Side-chain replacements in a minibinder for an aldehyde-activating protein

This site on a gammaproteobacterial aldehyde-activating protein mixes aromatic and aliphatic side chains with hydroxyls, amides and charges. A binder must cover the oily surfaces while giving the polar groups partners to replace the water they lose. The starting design is a three-helix minibinder of 67 residues.

Target sequence: MSDSKINKASCVCGSVKIEVADINPKFTVCHCDSCRQWGGGPLFAVQCGTGVKFEGAESVKEYDSSAWASRGFCANCGTHLFYRLKKTGSYNMPVGLFPDLEGLEMSMQYFSDKRPGYYCFANQTAEMTEAEIFAYFADQL

Starting binder sequence: SEDEFFEFIENGFQLMESMSLDHLERMINILEKILAQHEGHPRVKAFKEVLADMRKALHRERRRRAQ

Computed backbone of the complex, before any changes:
Amino acid sequence: MSDSKINKASCVCGSVKIEVADINPKFTVCHCDSCRQWGGGPLFAVQCGTGVKFEGAESVKEYDSSAWASRGFCANCGTHLFYRLKKTGSYNMPVGLFPDLEGLEMSMQYFSDKRPGYYCFANQTAEMTEAEIFAYFADQL
Amino acid sequence: SEDEFFEFIENGFQLMESMSLDHLERMINILEKILAQHEGHPRVKAFKEVLADMRKALHRERRRRAQ
């Protein structure tokens, strides 16, 4: 049995503190319209699973972005905190919330067909358009 | 690994929020078939409930657009 690695995050104002066990440091990027609208740019997200603990939860506000998911933010300072699947309790969080997370690697860019022409990244990564995302999951049958 | 498989499925749920209604329906059908291959696993029940919520939302949105 090994001990979990605990990673800590905070909103900008400090009202919300977050601890996450065993973050996968291979993060993904979503270029979709909703992610860019939510945060002002593509979402750089780490998958945090269900091993998430909040302090200051009374300052967390959630917006039901769909019937199955919500996006959370700090009610005091507006820091965007997570995307959460309501029925599973699984979290995705902006990678920038974790100042000390080691081993970060951009592993995939999703919705590359939605990436606007005013930016691109210098590093090479795998990319998928919406159609390629669909085909990828269909190929798992 | 099993953890990688369920992380793969959960990532699909996140991405489906940004899909067209036609792609959403097709993804729901695909993921239902994938999950049927793993019946008995404790996480599958919650994942099937997510897909059920998506299907209800799809039905509601199609009715709204038809008005």
């Amino acid at each position: 049995m090994s001990d979990s690695k605990i990673n800590k995050a905070s909103c900008v104002c400090g009202s919300v503190k977050i601890e996450v066990a065993d973050i996968n440091p291979k993060f993904t990027v979503c270029h979709c319209d909703s992610c860019r609208q939510w945060g002002g740019g593509p979402l750089f997200a780490v998958q945090c699973g269900t091993g998430v603990k909040f302090e200051g939860a009374e300052s967390v506000k959630e917006y039901d972005s769909s019937a199955w998911a919500s996006r959370g933010f700090c009610a005091n300072c507006g820091t965007h905190l997570f995307y959460r699947l309501k029925k599973t309790g699984s979290y995705n969080m902006p990678v920038g919330l974790f100042p000390d997370l080691e081993g970060l690697e951009m592993s995939m860019q999703y919705f590359s067909d939605k990436r606007p022409g005013y930016y691109c990244f210098a590093n090479q990564t795998a990319e998928m358009t919406e159609a390629e995302i669909f085909a990828y999951f269909a190929d798992q049958l | 690994s099993e953890d990688e498989f369920f992380e793969f499925i959960e990532n699909g749920f996140q991405l489906m929020e940004s899909m067209s209604l036609d792609h959403l329906e097709r993804m729901i059908n695909i993921l239902e078939k994938i999950l049927a291959q793993h019946e008995g696993h404790p996480r599958v029940k919650a994942f099937k409930e997510v897909l059920a919520d998506m299907r209800k939302a799809l039905h509601r949105e199609r009715r709204r657009r038809a008005q």

All structures and changes in binding described here are predictions, not measurements. Each variant is made from, and compared with, the best design so far, called the baseline. Replacements are always in the binder.

1. E17Y and M27W alter helices 1 and 2. E17 hydrogen-bonds to target S65 and S66, touches W68 and forms a salt bridge with R71; M27 lies against target F134 and F137. The predicted effect on binding is unfavorable. Y17 trades that polar network for packing against target C35 and Y83, while W27 adds target I133. The lost network is the likely cost, though the replacements are not tested separately.

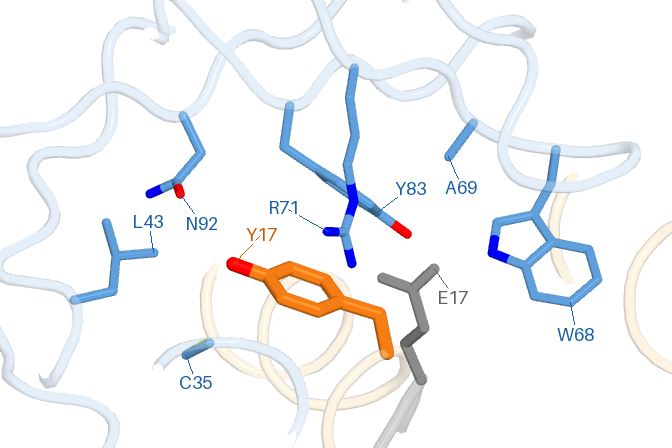
E17Y near target C35, R71 and Y83, with the old side chain gray, the new one orange and target residues blue. These views use one predicted model apiece and draw its polar contacts as dashes; the text goes by what most predictions agree on, which may be fewer bonds.

2. E10I and L15M change helix 1, where E10 hydrogen-bonds to target S90 and touches L85, and L15 meets target Y110, F111 and I133. Following these replacements, the binder is predicted to bind about as strongly as before. M15 keeps the same partners, and I10 touches S90 without the hydrogen bond. New hydrogen bonds elsewhere, to target Y83 and S34, may offset the losses. The baseline stays.

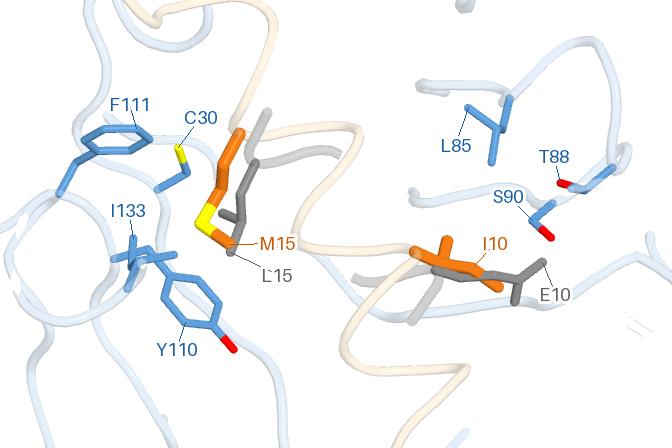
L15M and E10I with target L85, S90, Y110, F111 and I133.

3. F8L removes a helix 1 ring that rests against target Y136, F137 and Q140. For this variant, modelled binding persists essentially unchanged. Leucine still reaches Y136 and F137, suggesting that position 8 need not be aromatic. It is not carried forward.

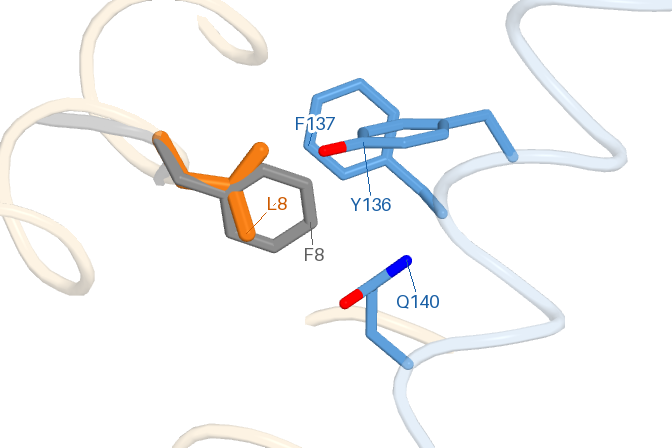
F8L beside target Y136, F137 and Q140.

4. M16R replaces a helix 1 methionine that only grazes target W68. Built into the baseline, it greatly loosens predicted binding. R16 finds no lasting partner on the target, and the contacts do not explain so large a loss. One possibility is that its charge sits poorly in a sheltered, nonpolar space.

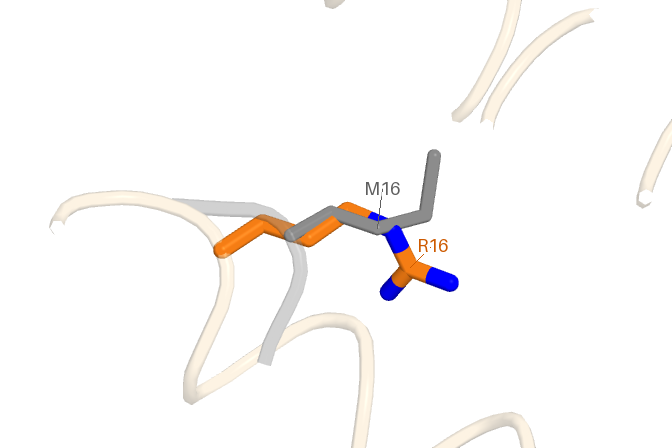
M16R, with no target residue close enough to be drawn.

5. H23K changes a helix 2 histidine that hydrogen-bonds to target E130. With it, the modelled complex seems more tightly bound. K23 forms a salt bridge with E130 and also lies against target F134. Lysine probably suits this spot because its charged tip complements the carboxylate while its hydrocarbon stem covers the ring. H23K joins the baseline.

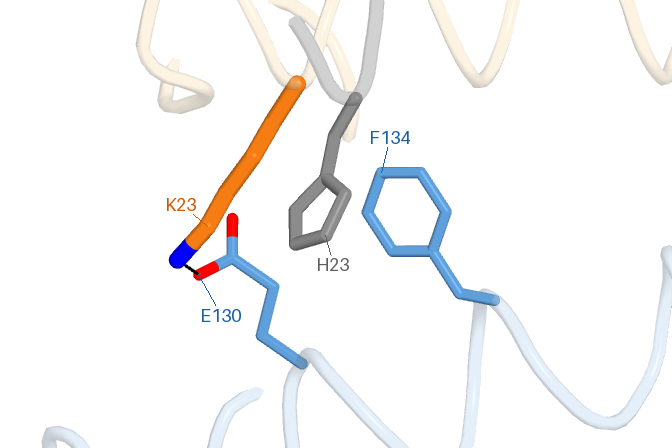
H23K with target E130 and F134.

6. A46S adds a hydroxyl to a helix 3 residue in glancing contact with target K87 and T88. Swapping it in is expected to leave an about equally good binder. S46 merely brushes T88, so the position seems too peripheral for this small change to matter. Alanine stays.

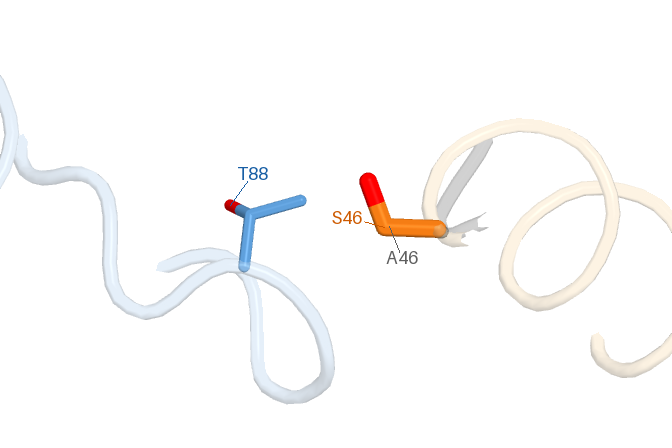
A46S near target T88.

7. M27E and I30V alter helix 2, where M27 covers target I133, F134 and F137, and I30 meets target F137 and A138. The computed effect is unfavorable. E27 keeps only F134, while V30 touches F137 and target L141. A carboxylate is probably a poor cover for this hydrophobic patch, although the shorter valine may share the blame.

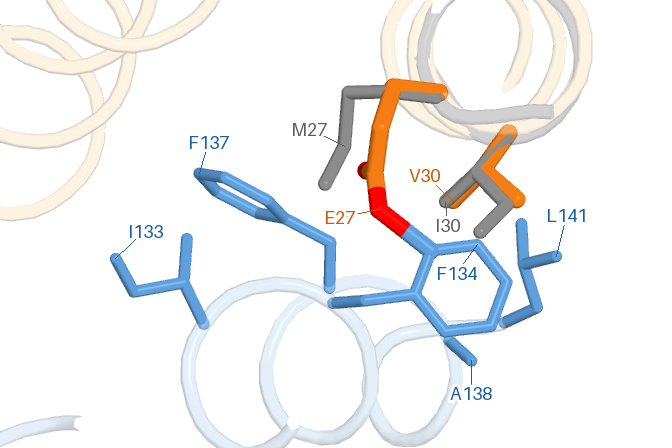
I30V and M27E facing target I133, F134, F137, A138 and L141.

8. M16R and Q37W replace residues in light contact: M16 with target W68, and Q37, on helix 2, with target Q140 and L141. Following both replacements, the binder is predicted to bind far more weakly. R16 only skims target W68 and F137, W37 has no consistent partner, and binder L24 loses W68. Since M16R alone is similarly costly, arginine is the likely cause.

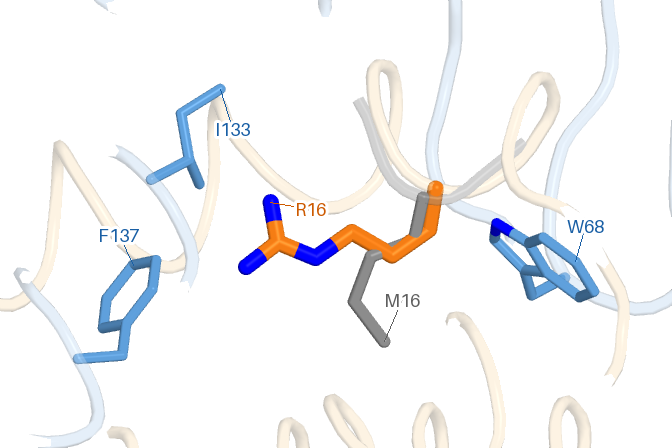
M16R near target W68, I133 and F137.

9. K33Y puts a ring on helix 2 where lysine leans on target L141. For this variant, predicted binding deteriorates. Y33 still meets L141, so the local contacts offer no explanation. Farther away, binder Q14 loses a backbone hydrogen bond with target Y83 and binder L24 leaves target W68, which may reflect a shift in how the binder sits.

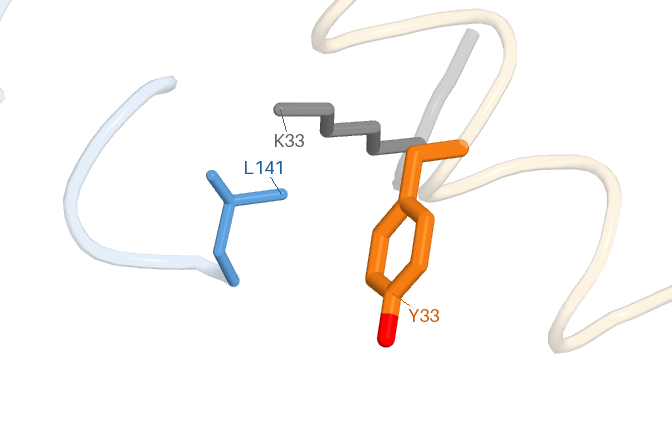
K33Y beside target L141.

10. E7N and M54A change helices 1 and 3. E7 makes a backbone hydrogen bond with target Q47, and M54 touches target W68. Introduced into the baseline, the pair tightens predicted binding. Both contacts survive, and binder M16 now settles against W68, L15 against target I133 and S18 against target F111, though some packing elsewhere is lost. A smaller residue 54 may allow closer seating, but neither replacement can be credited alone. Both are carried forward.

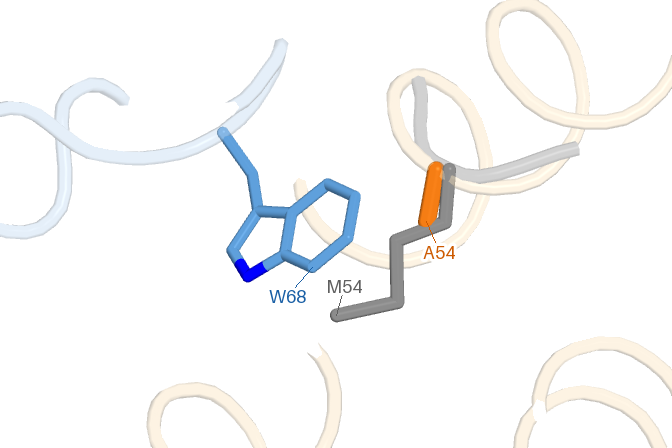
M54A beside target W68.

11. K23A and I34T shorten helix 2 side chains. K23 pairs with target E130 and touches F134; I34 meets target F137, Q140 and L141. With these replacements, the modelled complex seems about as tightly bound. A23 touches E130 without a salt bridge, and T34 scarcely reaches L141. New packing by binder F5 and F8 against L141 may compensate, so the salt bridge appears helpful but dispensable. The baseline stays.

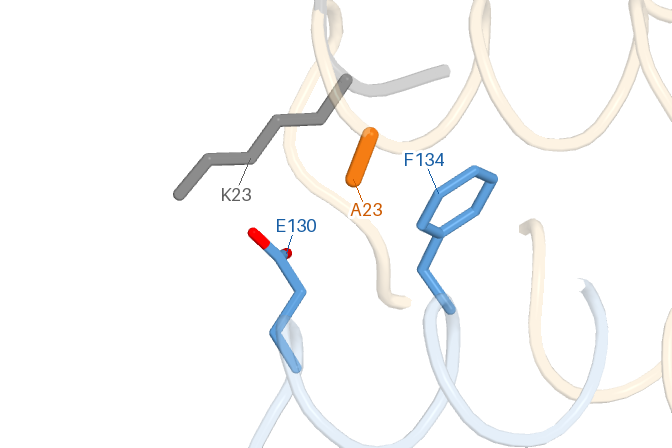
K23A with target E130 and F134.

12. M16R and F47I replace the methionine now resting on target W68 and a helix 3 ring that touches target T88. Swapping them in is expected to leave a far weaker binder. The variant cannot be placed reliably on the target, so its contacts are unknown. The result agrees with the earlier M16R variants, leaving the contribution of F47I unresolved.

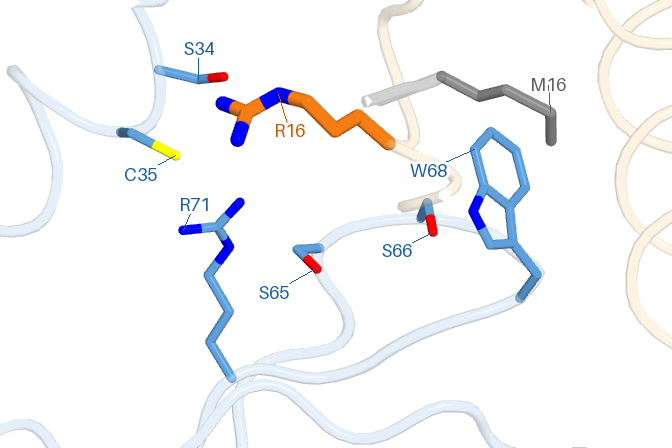
M16R, with the variant laid onto the baseline's pose, near target S65, S66, W68 and R71.

13. F8D puts a short acid on helix 1, where phenylalanine now contacts target Y110, M128, Y136 and F137. The predicted effect is favorable. D8 stays against Y136 and F137 and gains a hydrogen bond to Y136, while binder E10 exchanges a hydrogen bond to target T88 for one to Q47. Since leucine made little difference on an earlier baseline, the gain plausibly comes from polar pairing more than from removing the ring. F8D joins the baseline.

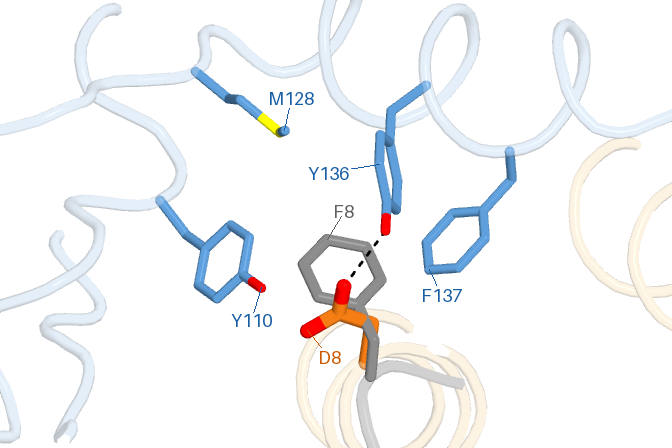
F8D among target Y110, M128, Y136 and F137.

14. F13S and Q14M alter neighbors on helix 1. The F13 ring touches target L85, while Q14 lies against target Y83 and hydrogen-bonds to N92. Following these replacements, the binder is predicted to bind more weakly. Both positions keep their backbone hydrogen bonds, and S13 still touches L85, but M14 meets N92 without hydrogen bonding. Losing the amide, the ring's bulk or both could account for the decline.

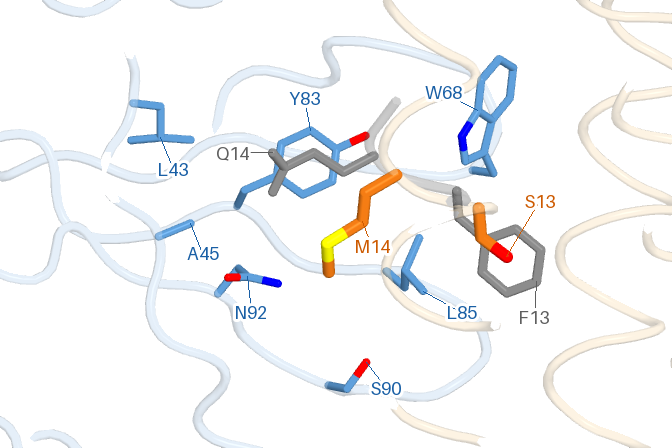
Q14M and F13S with target W68, Y83, L85 and N92.

15. E10N shortens and neutralizes the helix 1 glutamate that now hydrogen-bonds to target Q47 and S90. For this variant, computed binding deteriorates. N10 only brushes those residues and target L85, probably for lack of reach. Isoleucine was tolerated earlier, but it still packed against S90, came with L15M and had no Q47 bond to lose.

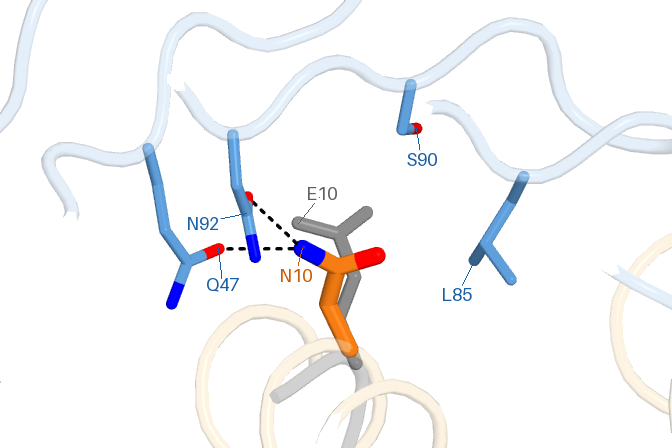
E10N near target Q47, L85, S90 and N92.

16. R60Y changes a helix 3 arginine that just reaches target A67. Built into the baseline, it roughly preserves predicted binding. Y60 makes no persistent target contact, suggesting that this position lies outside the working interface. Arginine stays.

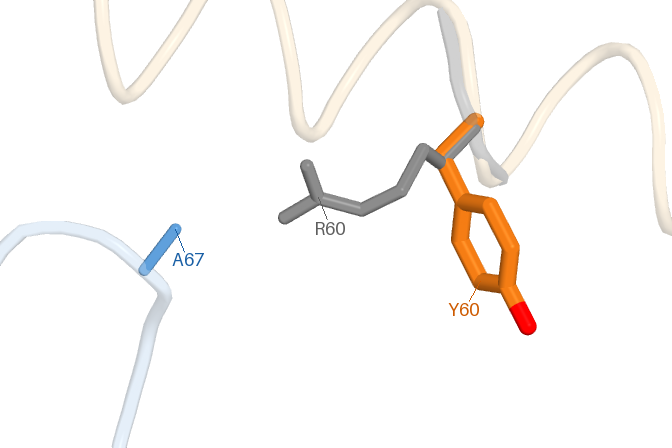
R60Y near target A67.

17. M16F and E17V change helix 1 residues that both touch target W68. E17 also hydrogen-bonds to target S65 and S66, pairs with R71 and touches Y83. With these replacements, the modelled complex seems more loosely bound. F16 and V17 contact only W68. As with E17Y, the lost polar network is the likely cause, although an effect of F16 cannot be excluded.

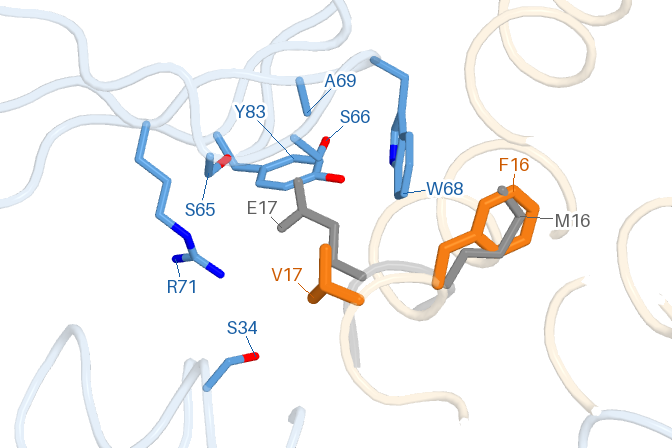
E17V and M16F with target S65, S66, W68, R71 and Y83.

18. E10P places proline in helix 1, replacing the glutamate bonded to target Q47 and S90. Swapping it in is expected to leave a weaker binder. P10 makes only faint contact with target Q47 and L85. As with asparagine, the missing hydrogen bonds probably matter, and proline, lacking a backbone NH, may also strain the helix.

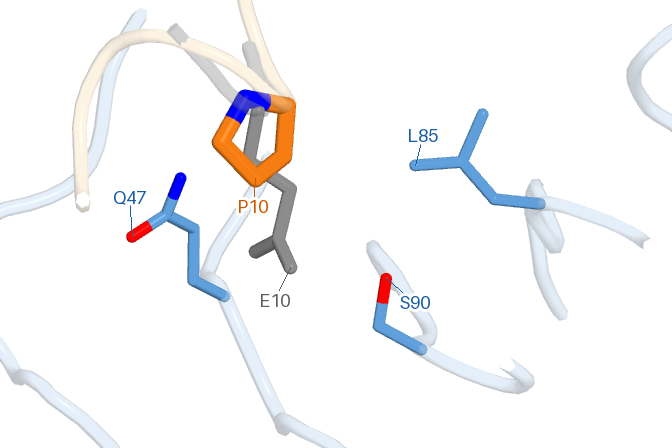
E10P near target Q47, L85 and S90.

The best design is variant 13, which carries E7N, F8D, H23K and M54A. It is predicted to bind far better than the starting design, and its interface is modelled with confidence.

Final binder sequence: SEDEFFNDIENGFQLMESMSLDKLERMINILEKILAQHEGHPRVKAFKEVLADARKALHRERRRRAQ

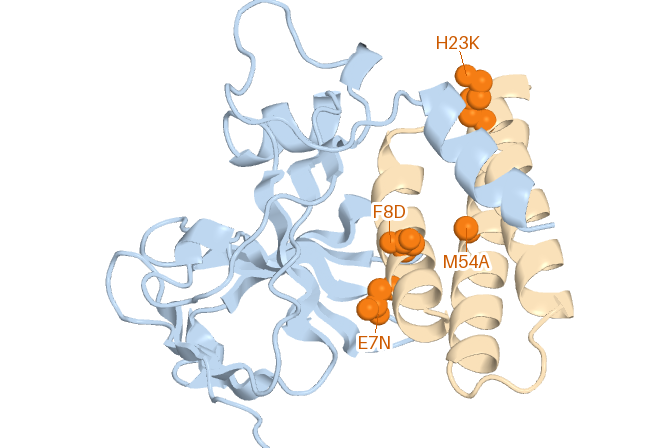
The final complex, with the target pale blue, the binder pale orange and side chains that differ from the start as orange spheres.

For this target, the predictions favor a helix 1 that supplies well-placed polar groups: aspartate at 8 for target Y136, glutamate at 10 for target Q47 and S90, glutamine at 14 for target N92, and glutamate at 17 for target S65, S66 and R71. The evidence for 14 and 17 comes only from paired replacements. On helix 2, lysine at 23 is favored over histidine beside target E130 and F134, though it is not essential.

Around these groups, the predictions favor nonpolar cover: leucine or methionine at 15 for target Y110, F111 and I133, methionine at 27 and isoleucine at 30 for the patch around target F137, and methionine at 16 for target W68. Alanine at 54 also suits W68, at least alongside asparagine at 7. Binder positions 46 and 60 appear tolerant. Above all, the predictions argue against arginine at 16. They also disfavor asparagine or proline at 10, tyrosine at 33 and, probably, adding a carboxylate at 27 or removing the one at 17.